The target is an acetyltransferase (GNAT) family protein from Bacteroidota.

Target sequence: MNNIIYKSCTLEKELVNILELQNENHYSSLSAGEIVSQGFLTCTHSLELLRNLNDVAPHIIATSNNKVIAYLLTMTATAERDLPFLKPMFNEFRKIAYKDKTISGYNYLIVGQVCIAKGFRGQGILEENYHLYKTLYRDKFDFAITEIATRNERSLKAHKRIGFKEIHRYFSPEGEEWSIVILDW

Starting minibinder: GKLSADDIDPERIKSLSPEKRAEAEEKILMLLHYAWMAPPNDDDEVMKQIDEKLQKILKEILEIRN

Predicted starting complex, target first:
């Protein structure tokens, strides 16, 4: 029986393991080199990006046999600079009223990319990652926020079960519909 | 054959006409947005569907020509 350990990302080797798991999924490891001109994507090495995000708010990970088998990337509003392809989401945060001001007026924490390794899915690891996430961050941030592509109905259901509530929907410039969801501790 | 971001040749993208280069750049942004925010699922079948979507976008990027 493999013990699964849930923790904050605190070691350089754990950042490397996150990158390895991203690469195994073939789509989250894209290097934003100098392909995109004029201030769109700049070259940010994937490991450096993960490290910079982790320095602001440590990622949540699950490990088995000292290898990262699941992660929940954490980021704050400062990530807009480093992840310009998320600017449509951040633009919506500047528009959406929540309680007595726009989302952008709060000290929110963003749930970024979430991944569970093949062979570890369907075992409650997502729920345990979010349990630790709430424990660590509910006293430091006003709420957690993220977006989920509306075509991903299983992810919508999973996050609703965890306690996230939809507050808004929008279409990105490329036509994908996104649901913005909040976990208000 | 499965496509990856390594198949995108930066010099070929830079050499496209301004219109075709802008089209490719927009699709690259769409790829990154989806890849970063779509994968949060505890289900093998949904991960397969996500991978198929990413493969389609990658193919479209690689097919953009003057």
């Amino acid at each position: 029986m493999n013990n699964i350990i849930y923790k904050s990302c605190t070691l350089e080797k754990e950042l490397v393991n996150i990158l390895e798991l991203q690469n195994e999924n073939h789509y989250s490891s894209l290097s934003a080199g100098e392909i995109v001109s004029q201030g769109f994507l700049t070259c940010t090495h994937s490991l450096e990006l993960l490290r910079n995000l982790n320095d602001v708010a440590p990622h949540i990970i699950a490990t088995s046999n000292n290898k990262v088998i699941a992660y929940l990337l954490t980021m704050t509003a400062t990530a807009e600079r480093d992840l310009p392809f998320l600017k449509p989401m951040f633009n919506e945060f500047r528009k959406i009223a929540y309680k007595d001001k726009t989302i952008s007026g709060y000290n929110y924490l963003i749930v970024g990319q979430v991944c569970i390794a093949k062979g570890f899915r369907g075992q409650g690891i997502l729920e345990e990652n979010y349990h630790l996430y709430k424990t660590l961050y509910r006293d430091k941030f006003d709420f957690a926020i993220t977006e989920i592509a509306t075509r991903n109905e299983r992810s919508l259901k999973a996050h609703k079960r965890i306690g996230f509530k939809e507050i808004h929907r929008y279409f990105s410039p490329e036509g994908e519909e996104w649901s913005i969801v909040i976990l208000d501790w | 054959g499965k496509l990856s971001a390594d198949d995108i040749d930066p010099e070929r993208i830079k050499s496209l006409s301004p219109e075709k280069r802008a089209e490719a750049e927009e699709k690259i942004l769409m790829l990154l947005h989806y890849a970063w925010m779509a994968p949060p699922n505890d289900d093998d079948e949904v991960m397969k569907q996500i991978d198929e979507k990413l493969q389609k976008i990658l193919k479209e990027i690689l097919e953009i020509r003057n």

All structures and binding effects described here are computed predictions rather than measurements.

## Design 1: W36R

Problem: W36, in the binder's second helix, sits against target L49, L73, L83, F85 and Q113. What happens with arginine there?

Solution: The mutation is predicted to impair binding, so the starting sequence remains the working design. R36 touches only target F85 and L86. A charged side chain is probably a poor substitute for a broad ring in this mostly hydrophobic pocket.

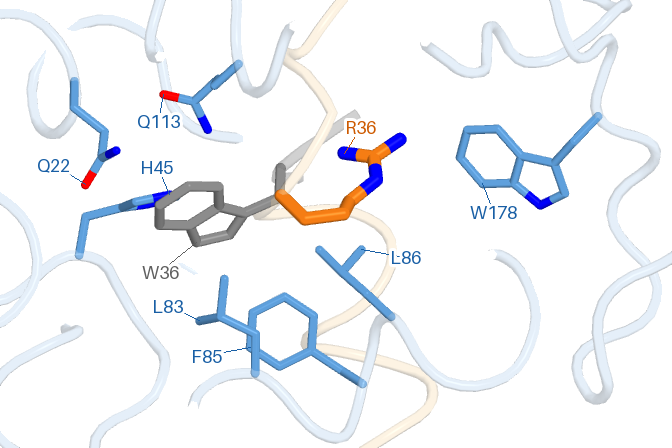
W36R near target L83, F85, L86 and Q113, with the old side chain gray, the new one orange and target residues blue. Dashes in these pictures mark polar contacts in a single prediction; some don't hold up in repeat predictions, and the text doesn't count them.

## Design 2: L29F

Problem: Binder L29, in the same helix, touches target F40 and F85. How does an aromatic ring compare?

Solution: Predicted binding is about the same, and leucine stays. F29 keeps target F85 and trades F40 for P84, apparently an even exchange of nonpolar contacts.

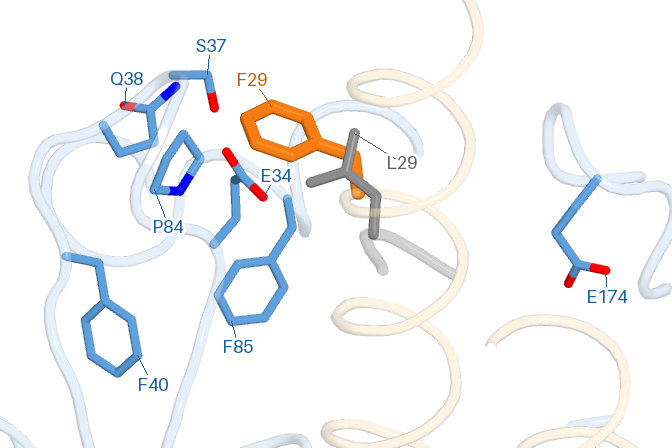
L29F with target F40, P84 and F85.

## Design 3: Y34Q

Problem: Y34, also in binder helix 2, lies against target E176 and W178. What does glutamine do here?

Solution: The modelled interface deteriorates, so tyrosine is retained. Q34 hydrogen-bonds to target E176 and still touches W178, but the binder shifts and its K53 loses a salt bridge to target E176. The ring may help position the helix.

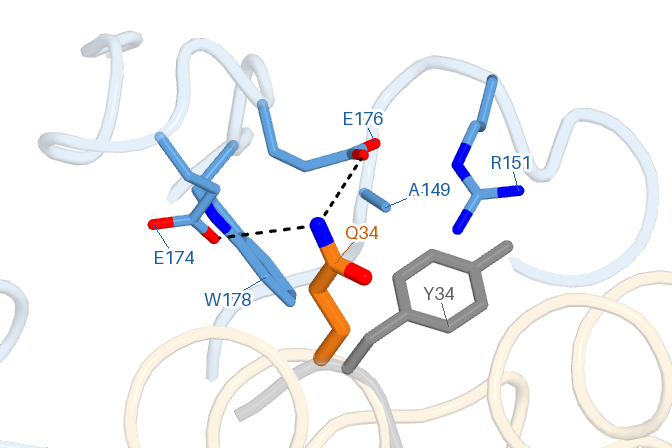
Y34Q with target E176 and W178.

## Design 4: L31F

Problem: In helix 2, binder L31 meets target L30. Does a larger hydrophobic side chain make a difference?

Solution: Expected affinity is essentially unchanged, and the mutation is not kept. F31 has no consistent target contact, while binder P40 picks up target Y27 and C115, possibly offsetting the loss.

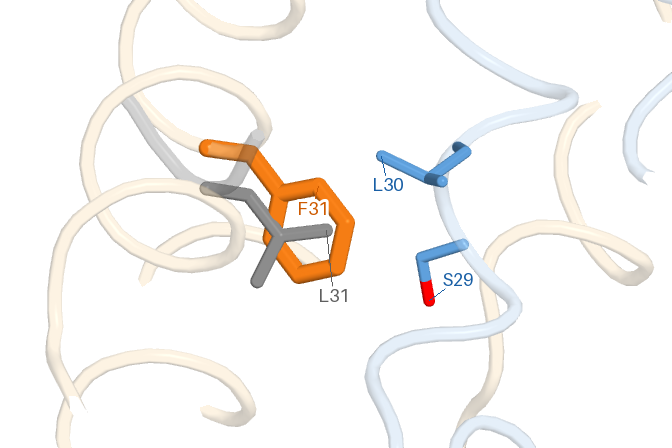
L31F with target S29 and L30.

## Design 5: A5L/V46L

Problem: A5, in the binder's opening loop, touches target L30, and V46, in its third helix, touches target N152. What if both become leucine?

Solution: The pair is predicted to improve binding and enters the working design. L5 stays on target L30, while L46 reaches target R151 as well as N152. Hydrogen bonds appear from binder L3, W36 and Q49 to target Y27, G112 and R151, respectively, though some packing on target Y27 and L30 is lost. Leucine's reach may help, but neither mutation can be credited alone.

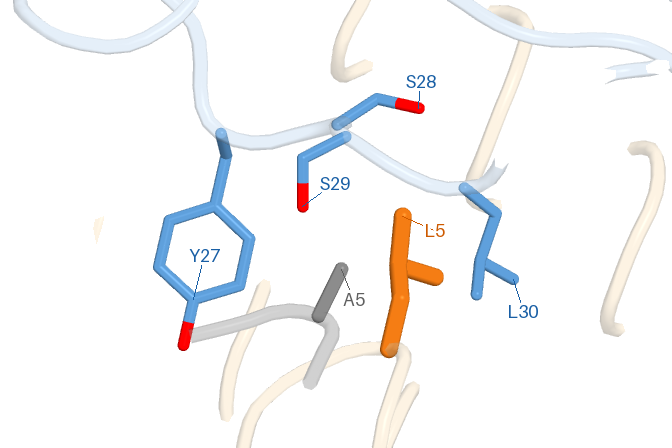
A5L with target Y27, S28, S29 and L30.

## Design 6: A38S

Problem: Binder A38, in helix 2, only grazes target W178. What follows from adding a hydroxyl group?

Solution: This is expected to reduce affinity, so alanine stays. S38 finds no stable target partner, and the binder moves, losing contacts with target Y27, F40 and P173. An unsatisfied polar group may be costly here.

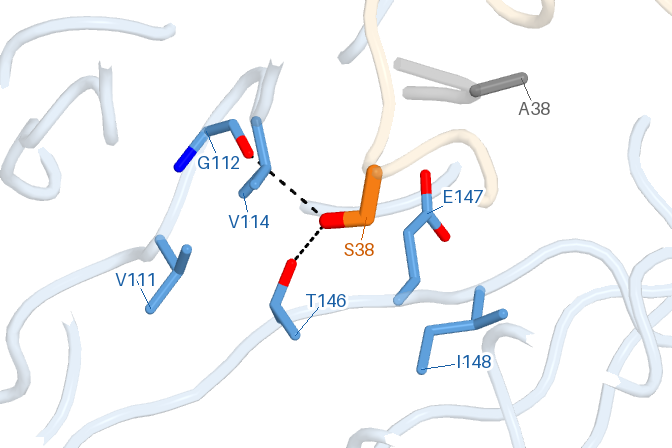
A38S near target G112, T146 and E147, with the old binder overlaid on the new pose.

## Design 7: L46I

Problem: Binder L46 rests against target R151 and N152. How does its isomer, isoleucine, fare?

Solution: The swap is predicted to impair binding and is dropped. I46 only brushes those residues, and hydrogen bonds to target Y27 and G112 disappear. Like the original valine, isoleucine branches next to the backbone, which may suit this helical site less well than leucine's shape.

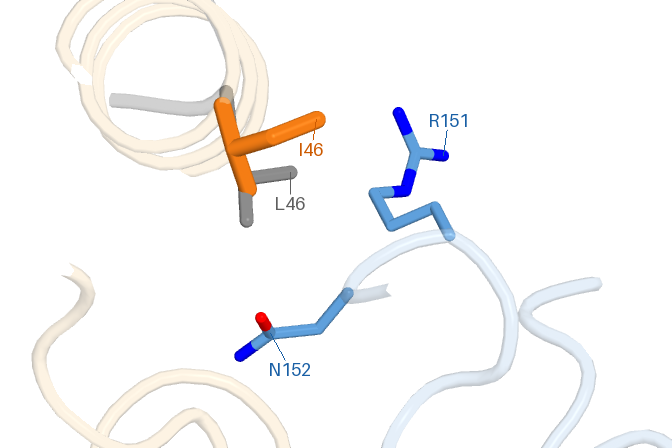
L46I with target R151 and N152.

## Design 8: I8P/M37V

Problem: Binder loop residue I8 has no consistent target contact, while M37 in helix 2 nestles against target L86, E147 and W178. What do proline and valine do together?

Solution: The modelled interface deteriorates sharply, and both are discarded. No reliable binding pose emerges, leaving no new contacts to interpret. Valine may lack methionine's reach, or proline may distort the loop, but their effects cannot be separated.

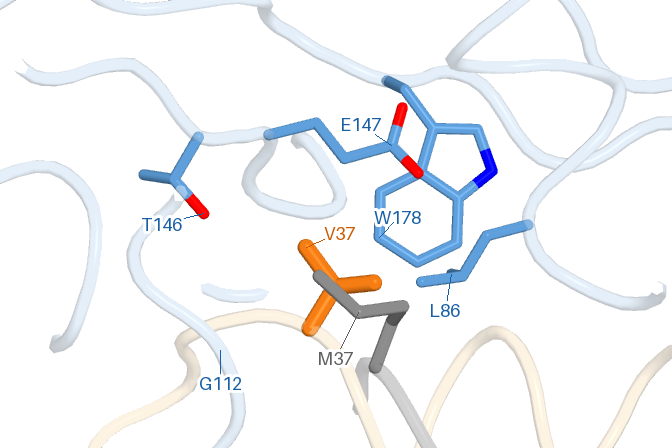
M37V with target L86, E147 and W178.

## Design 9: M30Q

Problem: M30, in binder helix 2, contacts target P173 and E174. What about a polar side chain of similar length?

Solution: Glutamine is expected to enhance affinity and is carried forward. Q30 touches the same pair, and binder M47 and I50 return to target Y27, although a hydrogen bond to Y27 and a salt bridge to target R154 are lost. An amide may be more comfortable than methionine beside the target's charged E174.

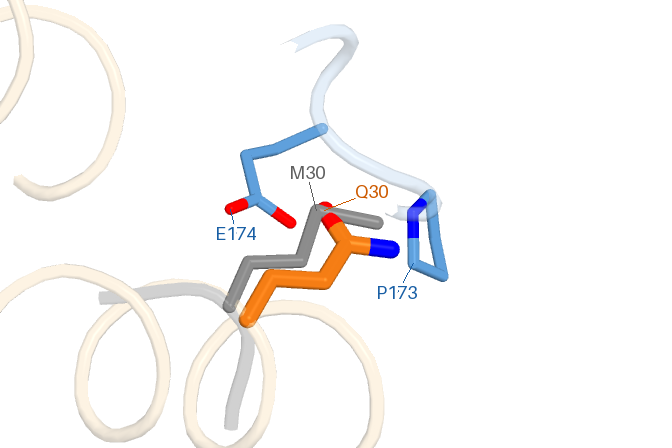
M30Q with target P173 and E174.

## Design 10: E26F

Problem: One helical turn earlier, binder E26 makes marginal contact with target P173. What happens with phenylalanine?

Solution: The modelled interface deteriorates, and glutamate remains. F26 lies against target P173 and E174, but the pose changes: binder Q30 loses target P173, and binder W36 loses its hydrogen bond to target G112. The ring may gain its contacts at its neighbours' expense.

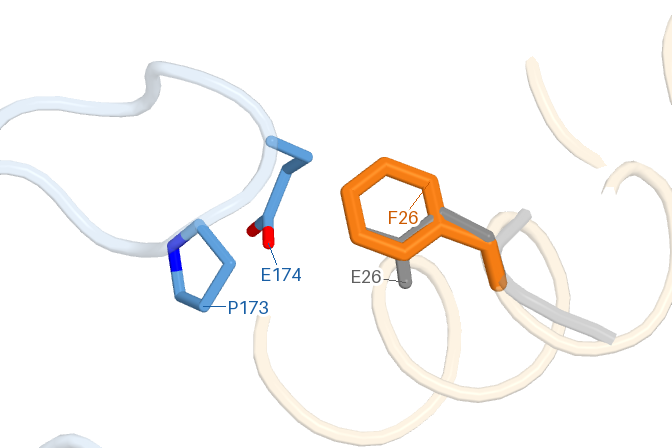
E26F near target P173 and E174, with the old binder overlaid on the new pose.

## Design 11: S4G/Q30M

Problem: Binder loop residue S4 touches target S29, and binder Q30 touches target P173 and E174. What if the first becomes glycine and the second returns to methionine?

Solution: The combination is predicted to impair binding and is set aside. G4 loses steady contact with the target, while M30 keeps the same partners. Undoing M30Q probably contributes, given design 9, but glycine's share is unknown.

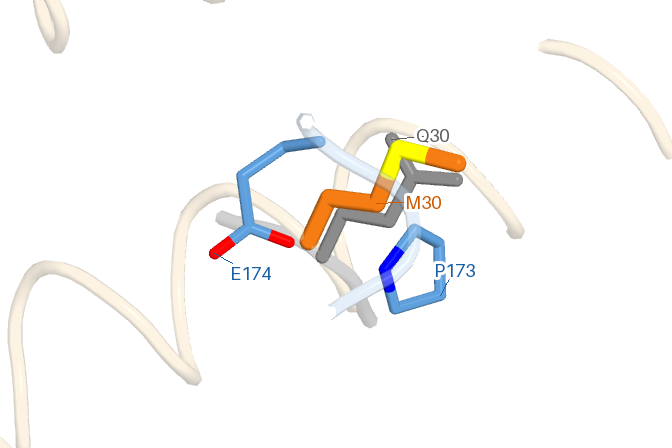
Q30M with target P173 and E174.

## Design 12: L5V/A38R

Problem: Binder L5 touches target L30 and shares a backbone hydrogen bond with target S29, while binder A38 now skims target Y27. What comes of shrinking one and enlarging the other?

Solution: Together they are expected to reduce affinity, so neither is kept. V5 touches target L30, S31, A32 and I35 but loses the hydrogen bond, and R38 reaches target H26. Packing on target Y27 and F40 is lost elsewhere, which may outweigh the gains. Either mutation could be responsible.

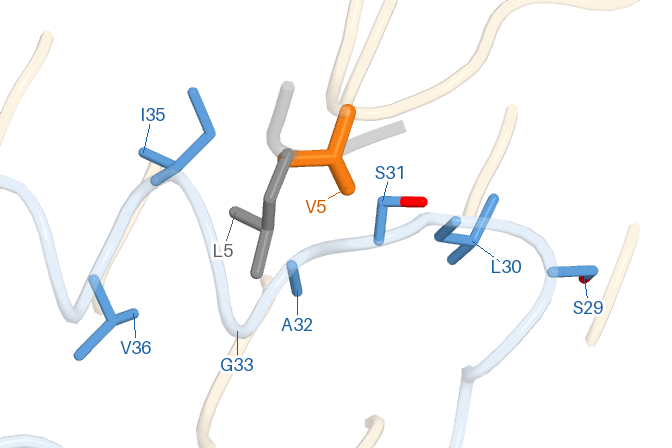
L5V with target S29, L30, S31, A32 and I35.

## Design 13: H33N

Problem: H33, in binder helix 2, contacts target F85, P88 and W178 and hydrogen-bonds to target E147. How does asparagine compare?

Solution: It is predicted to impair binding severely, and histidine stays. N33 touches target F85 and hydrogen-bonds to its backbone, but loses the other partners. Histidine probably supplies both a ring for packing and the length to reach target E147.

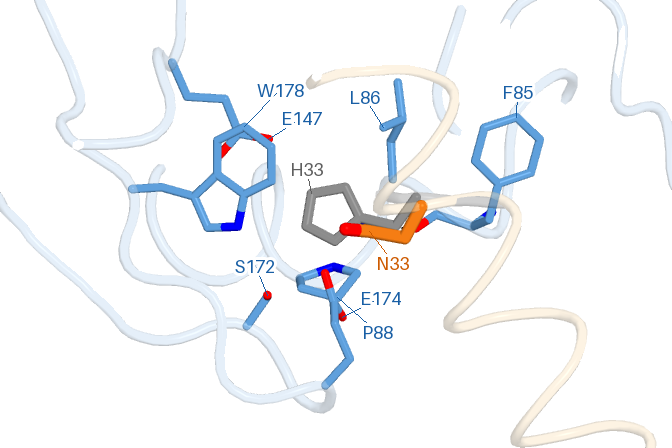
H33N with target F85, P88, E147 and W178.

## Design 14: Q55Y

Problem: Q55, in binder helix 3, has only a glancing contact with target S29. What does tyrosine change?

Solution: The modelled interface improves, and Q55Y joins the working design. Y55 itself makes no lasting target contact. The binder shifts, giving up some packing on target N25 and Y27, while its Y34 gains contact with target E174 and hydrogen bonds to target R151 and E176. The benefit looks indirect, and the contacts do not explain how Y55 brings it about.

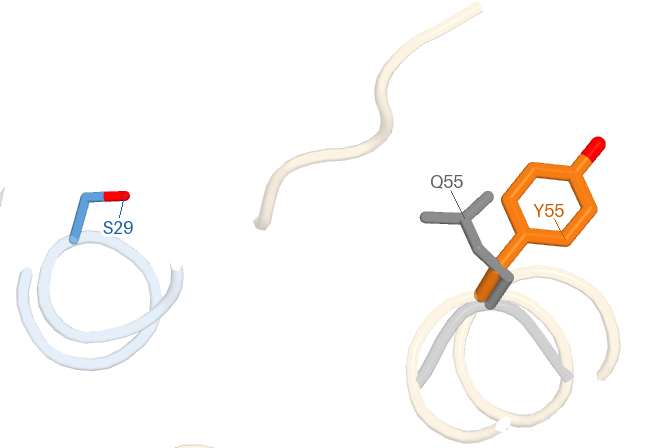
Q55Y with target S29.

## Design 15: Q49E

Problem: Binder Q49, in helix 3, hydrogen-bonds to target R151. What if it carries a negative charge?

Solution: The mutation is expected to reduce affinity greatly, so glutamine is kept. E49 forms a salt bridge with target R151, but binder Y34 loses its hydrogen bonds to target R151 and E176 and its packing on E174. Glutamate may compete for the arginine, disrupting a network worth more than the new charge pair.

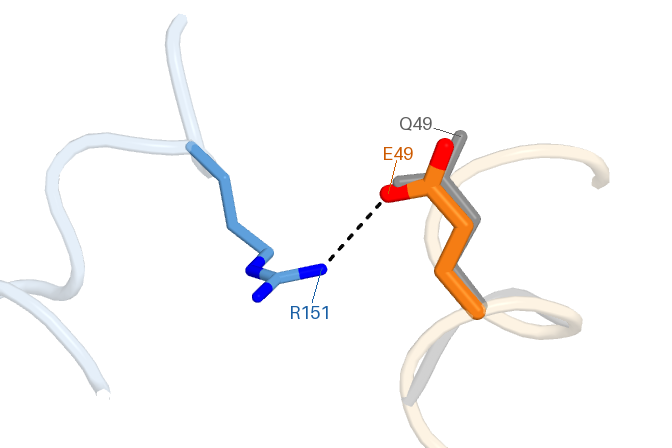
Q49E with target R151.

## What this target wants from a binder

The best design overall carries A5L/M30Q/V46L/Q55Y. Its interface is confidently modelled, and it is predicted to bind far better than the starting design.

Final sequence: GKLSLDDIDPERIKSLSPEKRAEAEEKILQLLHYAWMAPPNDDDELMKQIDEKLYKILKEILEIRN

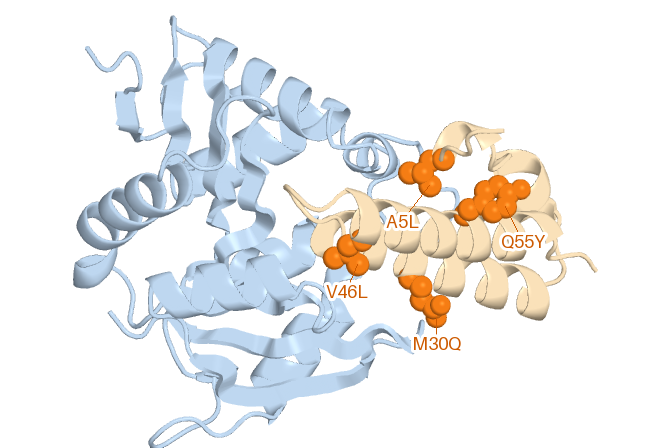
The final complex, with the target pale blue, the binder pale orange and side chains that differ from the start as orange spheres.

The predictions favor an interface built around binder helix 2. Position 36 suits a large aromatic side chain in the hydrophobic pocket around target L73, L83 and F85. Position 33 suits histidine, which combines ring packing with a hydrogen bond to target E147, and position 34 suits a tyrosine linking target R151 and E176. Long, flexible M37 also looks worth preserving, although it was changed only as part of a pair.

Around that core, the models prefer glutamine at binder positions 30 and 49, leucine at 46 (introduced alongside leucine at 5) and, apparently indirectly, tyrosine at 55. Positions 29 and 31 accept leucine or phenylalanine about equally.

The predictions argue against arginine at binder position 36, amides in place of the rings at 33 and 34, serine at 38, isoleucine at 46, phenylalanine at 26 and glutamate at 49. Those last two show that an attractive new contact needs to be weighed against the interactions lost around it.